Nanobody recognition of a PIN family toxin

The target is the PIN family toxin component of a toxin-antitoxin system from Cyclobacteriaceae, or possibly one domain of it. Its binding site combines helices bearing hydrophobic side chains with a strongly charged loop.

Target sequence: MKNRAFIDTNIFLDLILDRGDFGSRVQKFLESSANRQVKLFTSVSCIQTIIYVLQKSNISPKVIRETIAKINLLVHLTQTNSEDIERAIQSEFKDLEDAILYQTAISNQCAYFITRNIKDFPKNFDKISVLLPEKF

Starting nanobody (VHH): QLQLVESGGGLVQAGGSLRLSCTASGRTYIMGWFRQGPGKEREFVARITSFALITYYADSVKGRFTISRDNAKNTLYLQMNSLKSEDTAVYYCAAERYDESSGRYVVKSWGKGTRVTVSS

Predicted structure:
């Protein structure tokens, strides 16, 4: 059975910037996902955030475009609708951006939410498994 | 254990060019070149990230040296142009990680080095 996994913005940043040990964990996650035929998803808003962070890091426009092109080959892009926003607003999340991404993942039928920030998610995640990349 | 093997060093006249290679025995992430001149401490030359291929250079080599990599072959390159006598050094390939807690790059593995001598 094919699995669907939503990927948080910071997971891509760990990959792109080789941040600490997290970059290597993300690369292993991507290899495992390919071997297991997992469909990977992220939102257009995550892509926009990646671009913003890379620009603030003084990375050239050419490298940014090449990087985004590589990411676009790895993932399916989702959109967030107004019902995702409404459910996020009414949620118990402390970080509203995380809440919006979580609801976007659910509405796109993802079974997994891949993030480094497990502690920022409410404890009763019965609809979707919130995992570190190395736990997948 | 990760093994790094440099090649391509040699004797070259000032103004000349040389290409160094480094083959890794396994998966690498941040890769870099360092060098150690006679009586000097080992110094940073260049580094490159694994996915986005973002490059960084020491000021002394900007515009003259180009770092690149071929991930399919686990190979790192350093193209050295417009060589000067002060580029004479043993050049070391390095596998690095960025340590967020210290805010510094940490070399996890070193190659044995390859000698570059630039004659006038």
């Amino acid at each position: 059975m094919k699995n669907r996994a939503f990927i948080d913005t910071n997971i891509f940043l760990d990959l792109i910037l080789d941040r600490g040990d997290f970059g290597s964990r993300v690369q292993k996650f991507l290899e495992s996902s390919a071997n297991r035929q997992v469909k990977l998803f992220t939102s257009v808003s995550c892509i926009q955030t990646i671009i913003y962070v890379l620009q603030k890091s003084n990375i050239s426009p050419k490298v940014i475009r090449e990087t985004i092109a590589k990411i676009n080959l790895l993932v399916h892009l989702t959109q967030t609708n107004s019902e995702d926003i409404e459910r996020a607003i009414q949620s118990e999340f402390k970080d509203l951006e995380d809440a919006i991404l979580y609801q976007t993942a659910i509405s796109n039928q993802c079974a997994y939410f891949i993030t480094r920030n497990i502690k920022d998610f409410p404890k009763n995640f019965d609809k979707i498994s919130v995992l570190l990349p190395e736990k997948f | 254990q990760l093994q790094l093997v440099e090649s391509g060093g040699g004797l070259v006249q000032a103004g000349g060019s040389l290409r160094l290679s480094c083959t890794a025995s396994g998966r690498t992430y941040i890769m870099g070149w360092f060098r150690q001149g006679p009586g000097k401490e080992r110094e940073f030359v260049a580094r490159i990230t694994s996915f986005a291929l973002i490059t960084y250079y020491a000021d002394s080599v900007k515009g003259r040296f180009t770092i690149s990599r071929d991930n399919a072959k686990n190979t790192l390159y350093l193209q050295m142009n417009s060589l000067k006598s002060e580029d004479t050094a043993v050049y070391y390939c390095a596998a690095e990680r960025y340590d967020e807690s210290s805010g510094r790059y940490v070399v996890k593995s070193w190659g044995k080095g390859t000698r570059v001598t630039v004659s006038s």

Every structure and binding effect described here is computed, not measured. Numbering runs sequentially along each chain, without an antibody scheme, and replacements are always in the binder. Each round modifies the current lead, the best design so far.

Round 1. Serine 50 changes to lysine and phenylalanine 51 to aspartate. Against the starting design, the variant is predicted to bind far more weakly. Ser50 had hydrogen-bonded to target Asp18 and Gln27, while Phe51 lay against a hydrophobic patch including target Leu15, Ile16 and Leu74. No reliable pose emerges, perhaps because burying a carboxylate there is costly.

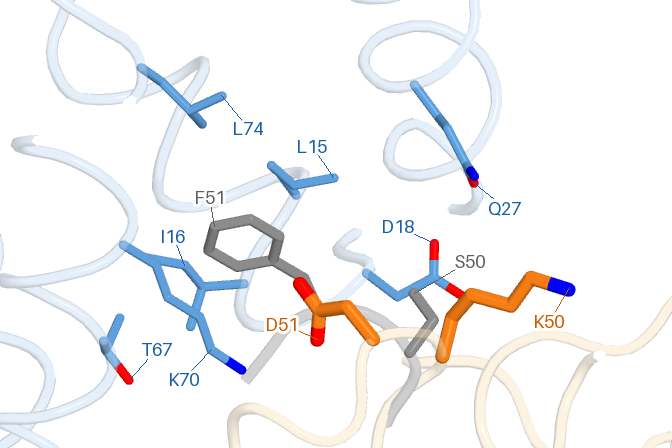
Serine 50 to lysine and phenylalanine 51 to aspartate, with old side chains gray, new ones orange, and target residues including Leu15, Ile16 and Asp18 blue. Here and below, any dashes link polar atoms that lie close in one sampled model; the text follows the consensus of the predictions, so the two can differ.

Round 2. Serine 50 changes to lysine and glycine 103 to phenylalanine. The modelled interface is more stable, and this variant becomes the current lead. Phe103 rests on target Val53 and Lys56, where glycine had no steady contact, plausibly adding buried surface. Lys50 keeps only the backbone hydrogen bond to target Asp18. The pose shifts, bringing Phe51 onto target Gly23, Ser24 and Gln27 and breaking the salt bridge from binder Arg27 to target Glu31.

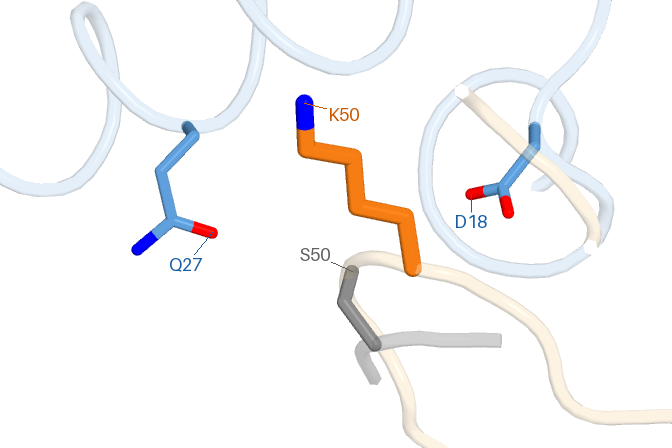
Serine 50 to lysine, beside target Asp18 and Gln27.

Round 3. Threonine 49 changes to asparagine and glutamate 100 to aspartate. According to the prediction, the binder holds the target far less well. Thr49 had only grazed the target, whereas Glu100 formed salt bridges with target Arg19 and Arg116. Aspartate has less reach, but without a dependable pose the cause stays open.

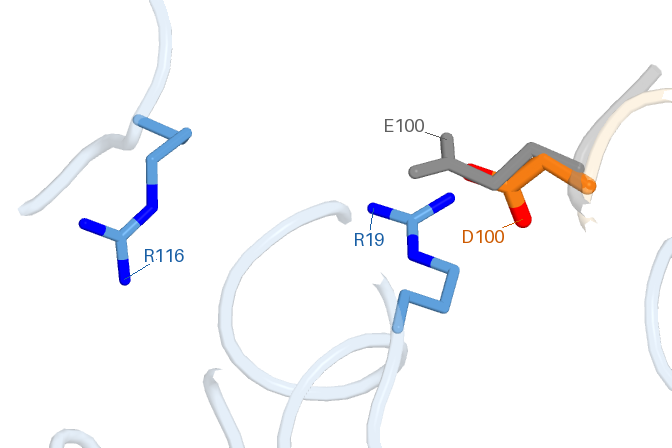
Glutamate 100 to aspartate, with target Arg19 and Arg116.

Round 4. Once threonine 49 and phenylalanine 51 both change to serine, the nanobody is expected to be a much weaker binder. Ser49, like threonine, hardly meets the target. Ser51 only brushes target Leu15 and Asp18, so lost aromatic packing may contribute.

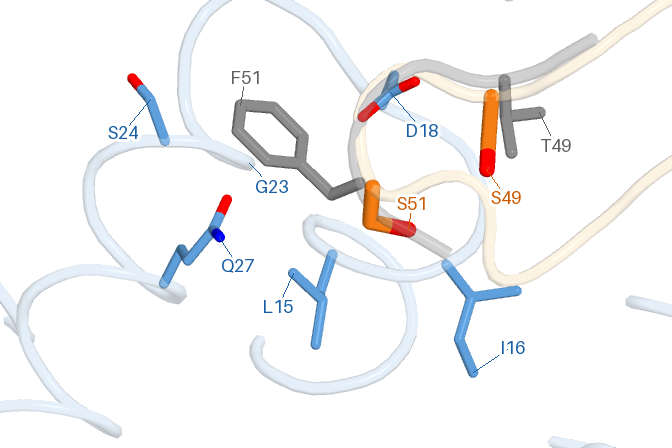
Threonine 49 and phenylalanine 51 to serine, near target Leu15, Asp18 and Gln27.

Round 5. Isoleucine 30 changes to asparagine and tyrosine 98 to arginine. Relative to the current lead, predicted binding is far weaker. Ile30 had leaned on target Asp18, and Tyr98 on target Leu17, Arg19 and Ser57. The variant cannot be placed reliably; a positive charge near target Arg19 is one possible reason.

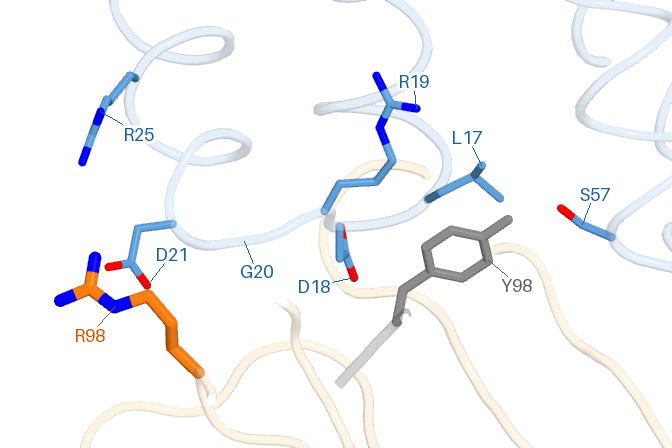
Tyrosine 98 to arginine, superimposed on the earlier pose, with target Leu17, Arg19 and Ser57.

Round 6. Lysine 50 changes to tryptophan and phenylalanine 103 to glycine. The computed interface is much less stable, with no credible pose. Glycine lacks the ring that covered target Val53 and Lys56, and tryptophan may crowd target Asp18.

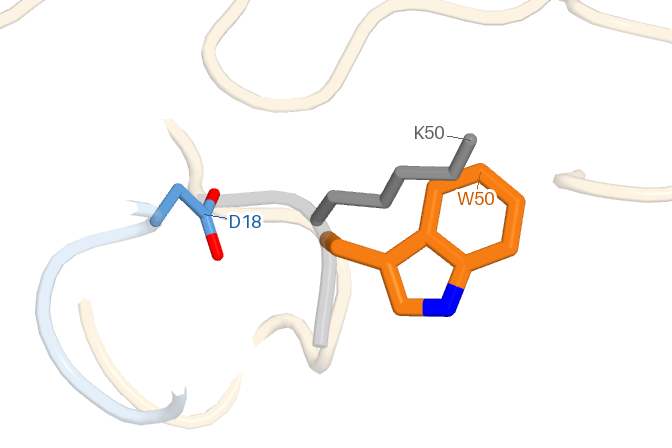
Lysine 50 to tryptophan, superimposed on the earlier pose, beside target Asp18.

Round 7. Threonine 49 changes to arginine and isoleucine 54 to glutamine. The prediction makes the binder far worse at holding the target, and its placement is uncertain. Ile54 had contacted target Ile16 and Val63, nonpolar partners that probably suit glutamine poorly. Arginine may also be too bulky at position 49.

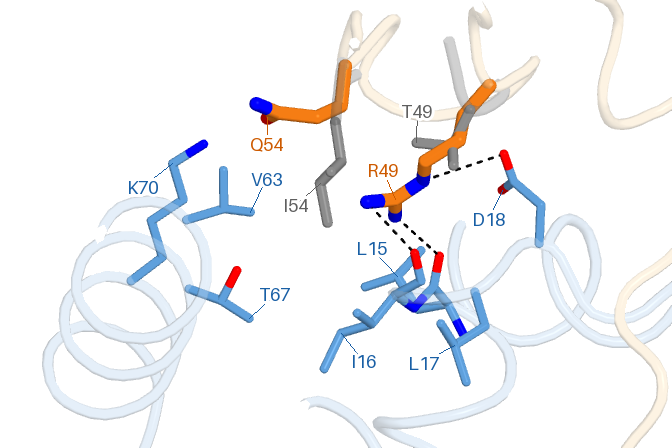
Threonine 49 to arginine and isoleucine 54 to glutamine, near target Ile16, Asp18 and Val63.

Round 8. Once phenylalanine 51 changes to serine and tyrosine 105 to phenylalanine, the nanobody becomes a tighter predicted binder, and both replacements carry forward. Tyr105 only skimmed target Leu17; without the hydroxyl, the ring settles against target Leu17 and Ile59. Binder Tyr56 also gains a hydrogen bond to the backbone of target Ile16. These gains plausibly outweigh the reduced packing at position 51, where serine retains only target Gln27.

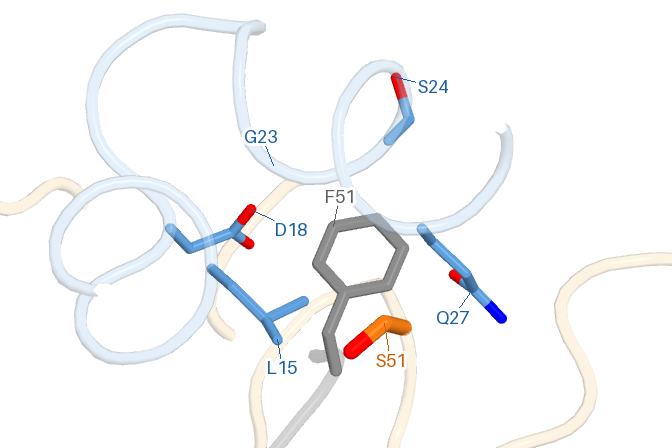
Phenylalanine 51 to serine, with target Leu15, Gly23, Ser24 and Gln27.

Round 9. Isoleucine 30 changes to lysine and glutamate 100 to tyrosine. Compared with the current lead, the variant is predicted to bind far more weakly. Tyrosine cannot reproduce the salt bridge to target Arg19, and lysine may fit poorly where isoleucine met target Asp18. No trustworthy pose distinguishes these explanations.

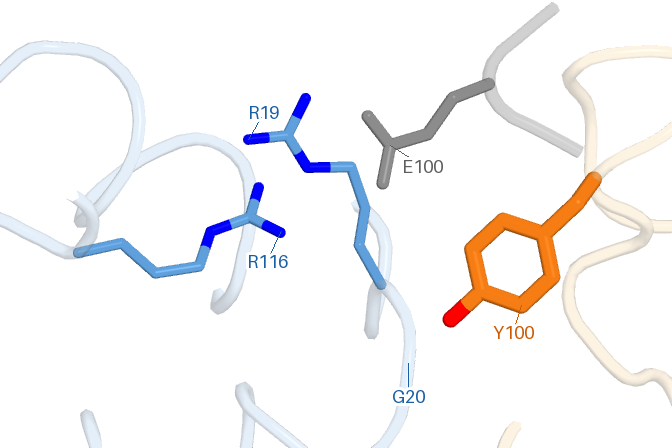
Glutamate 100 to tyrosine, superimposed on the earlier pose, near target Arg19 and Arg116.

Round 10. Isoleucine 30 changes to threonine and serine 51 to phenylalanine. The modelled interface is more stable, and both enter the current lead. Threonine is branched like isoleucine but polar, and it hydrogen-bonds to target Asp18 where isoleucine merely packed. Phe51 again covers target Leu15, Gly23, Ser24 and Gln27, and binder Arg97 gains a salt bridge to target Asp21. Either replacement, or both, could account for the gain.

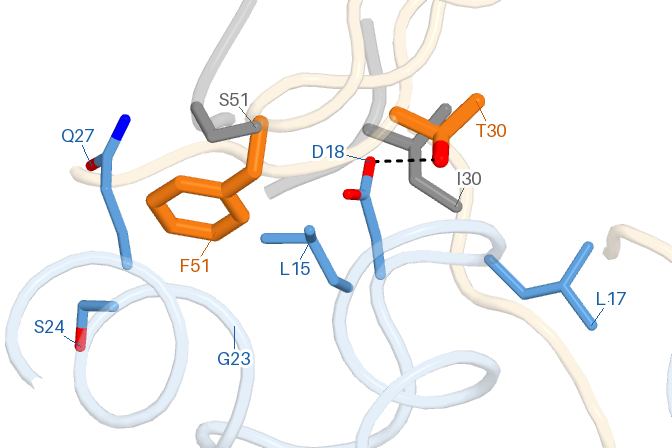
Isoleucine 30 to threonine and serine 51 to phenylalanine, with target Leu15, Asp18 and Gln27.

Round 11. Threonine 49 changes to asparagine and glutamate 100 to alanine. According to the prediction, the binder's hold is much poorer. Asn49 adds hydrogen bonds to the backbone of target Leu15 and Ile16, but Ala100 loses target Arg19 and Arg116, and binder Arg97 no longer pairs with target Asp21. The missing salt bridges probably dominate.

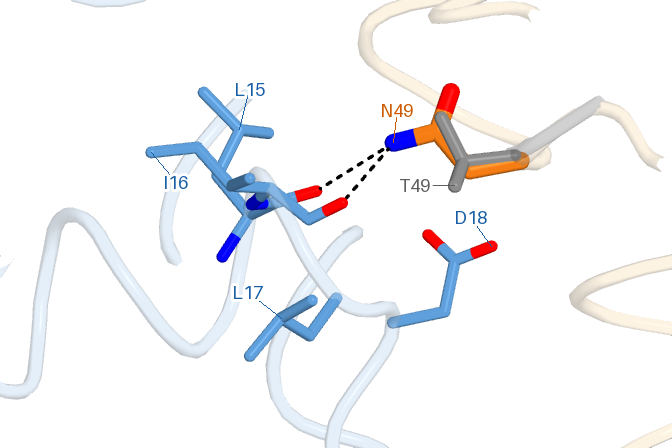
Threonine 49 to asparagine, beside target Leu15, Ile16 and Asp18.

Round 12. Once alanine 52 changes to threonine and threonine 55 to tyrosine, predicted binding is about the same, so the current lead stands. Both positions had been marginal. Thr52 now meets target Leu15 and Ile16, and Tyr55 meets target Val63, while binder Tyr56 leaves target Ile59. The gains and losses may cancel.

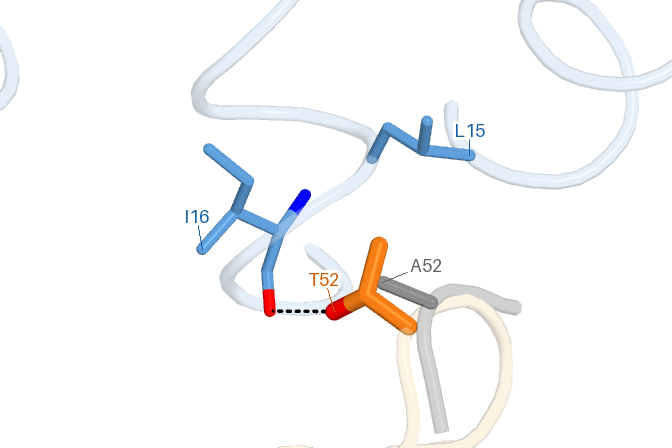
Alanine 52 to threonine, with target Leu15 and Ile16.

Round 13. Lysine 50 changes to threonine and arginine 104 to tyrosine. The variant is expected to bind more weakly than the current lead. Thr50 adds a hydrogen bond to target Asp18, and Tyr104 grazes target Asn58 where arginine had no steady partner. Binder Phe105 loses target Leu17, but the contacts do not clearly explain the decline.

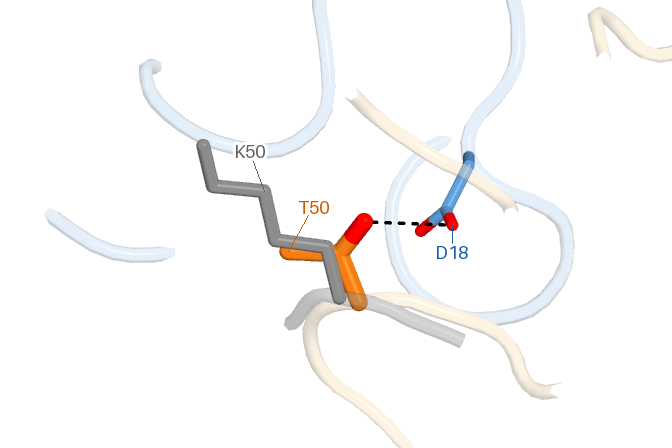
Lysine 50 to threonine, beside target Asp18.

Round 14. Phenylalanine 51 changes to serine and glutamate 100 to aspartate. The computed interface is less stable. Ser51 trades broad packing for contact with target Ser24 alone, including a hydrogen bond. Asp100 keeps the salt bridge to target Arg19 but misses Arg116. Both shorter side chains may contribute.

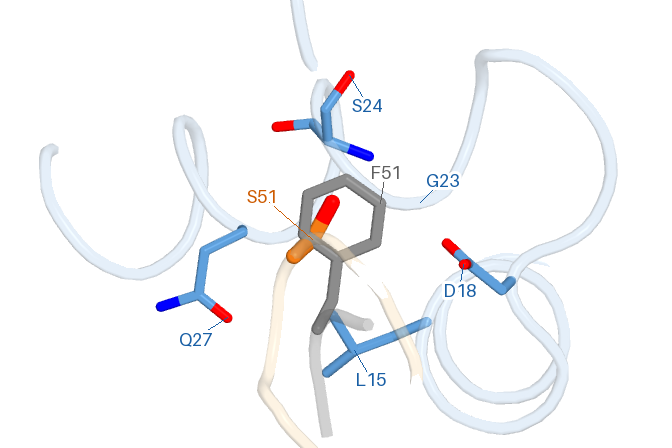
Phenylalanine 51 to serine, near target Leu15, Ser24 and Gln27.

Round 15. Threonine 30 changes to asparagine and phenylalanine 103 to glycine. The prediction leaves the binder far worse at holding the target. Asn30 bonds to the backbone of target Leu17 instead of to Asp18, and Gly103 scarcely reaches target Lys56 and Ser57. A new salt bridge from binder Lys50 to target Asp18 apparently cannot compensate.

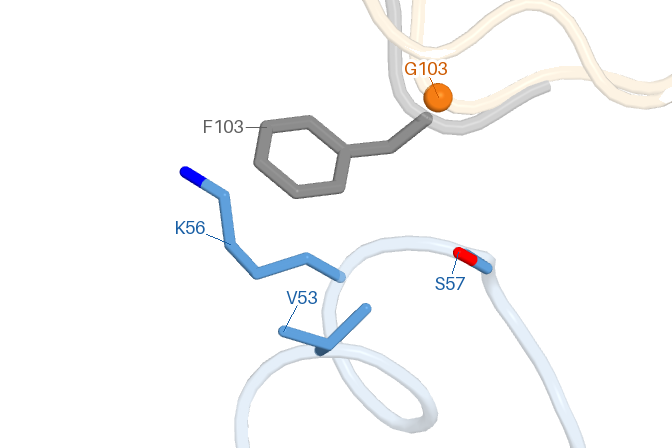
Phenylalanine 103 to glycine, with target Val53, Lys56 and Ser57.

Round 16. Once tyrosine 98 changes to arginine and phenylalanine 103 to glycine, the nanobody becomes a far weaker predicted binder. In a shifted pose, Arg98 engages target Leu17, Arg19 and Gly20 but lacks tyrosine's hydrogen bond to Ser57. Gly103 has no lasting contact. Both positions thus release the target helix bearing Val53, Lys56 and Ser57, a likely cause.

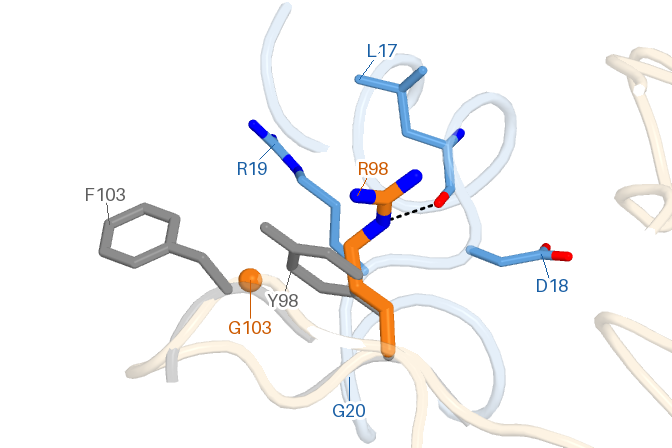
Tyrosine 98 to arginine and phenylalanine 103 to glycine, with the old binder superimposed on the new pose, near target Leu17, Arg19 and Gly20.

Round 17. Tyrosine 56 changes to tryptophan and glutamate 100 to aspartate. The variant and the current lead are predicted to bind about equally, and the lead is retained. Either ring rests on target Ile59. Asp100 pairs only with target Arg19, suggesting that the bridge to Arg116 is dispensable, unless tryptophan offsets its loss.

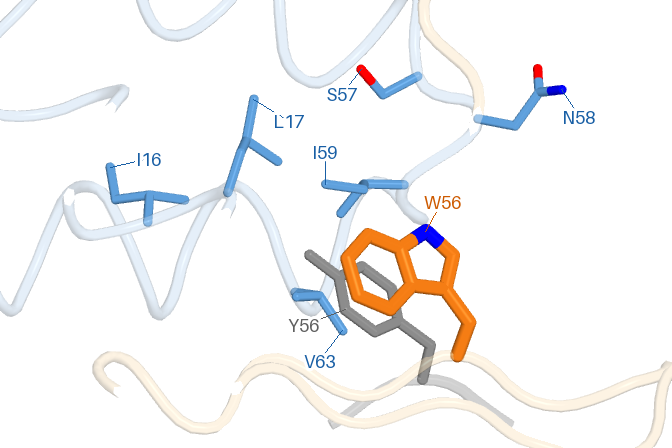
Tyrosine 56 to tryptophan, near target Ile16, Ile59 and Val63.

The best design overall comes from round 10 and is predicted to bind far better than the start, with a confidently modelled interface. Its net replacements are isoleucine 30 to threonine, serine 50 to lysine, glycine 103 to phenylalanine and tyrosine 105 to phenylalanine.

Final sequence: QLQLVESGGGLVQAGGSLRLSCTASGRTYTMGWFRQGPGKEREFVARITKFALITYYADSVKGRFTISRDNAKNTLYLQMNSLKSEDTAVYYCAAERYDESSFRFVVKSWGKGTRVTVSS

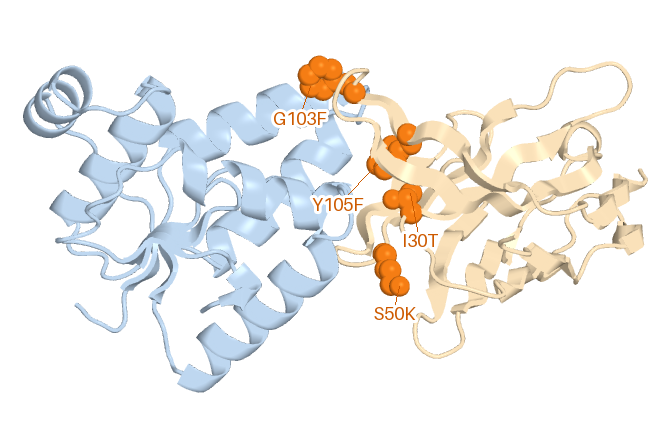
The final complex, with the target pale blue, the binder pale orange and side chains that differ from the start as orange spheres.

Because the replacements come in pairs, preferences at single positions are inferences. At the target's charged loop, the predictions favor complementary polar groups on the binder: Thr30 and the backbone of Lys50 for target Asp18, Tyr29 and Arg97 for target Asp21, and an acid at position 100 for target Arg19, with glutamate also reaching Arg116.

Around that loop they favor aromatic and hydrophobic binder residues: Phe51 against target Leu15 and Gln27, Ile54 against target Ile16, Tyr98 across target Leu17, Arg19 and Ser57, Phe103 on target Val53 and Lys56, and Phe105 on target Leu17. Position 56 appears to accept tyrosine or tryptophan.

The predictions disfavor removing the acid at binder position 100 or the rings at 98 and 103, and placing aspartate at 51 or glutamine at 54. Serine at 51 is part of a gain only when Phe105 arrives with it. Thr49 is best retained, since every variant replacing it has much weaker predicted binding.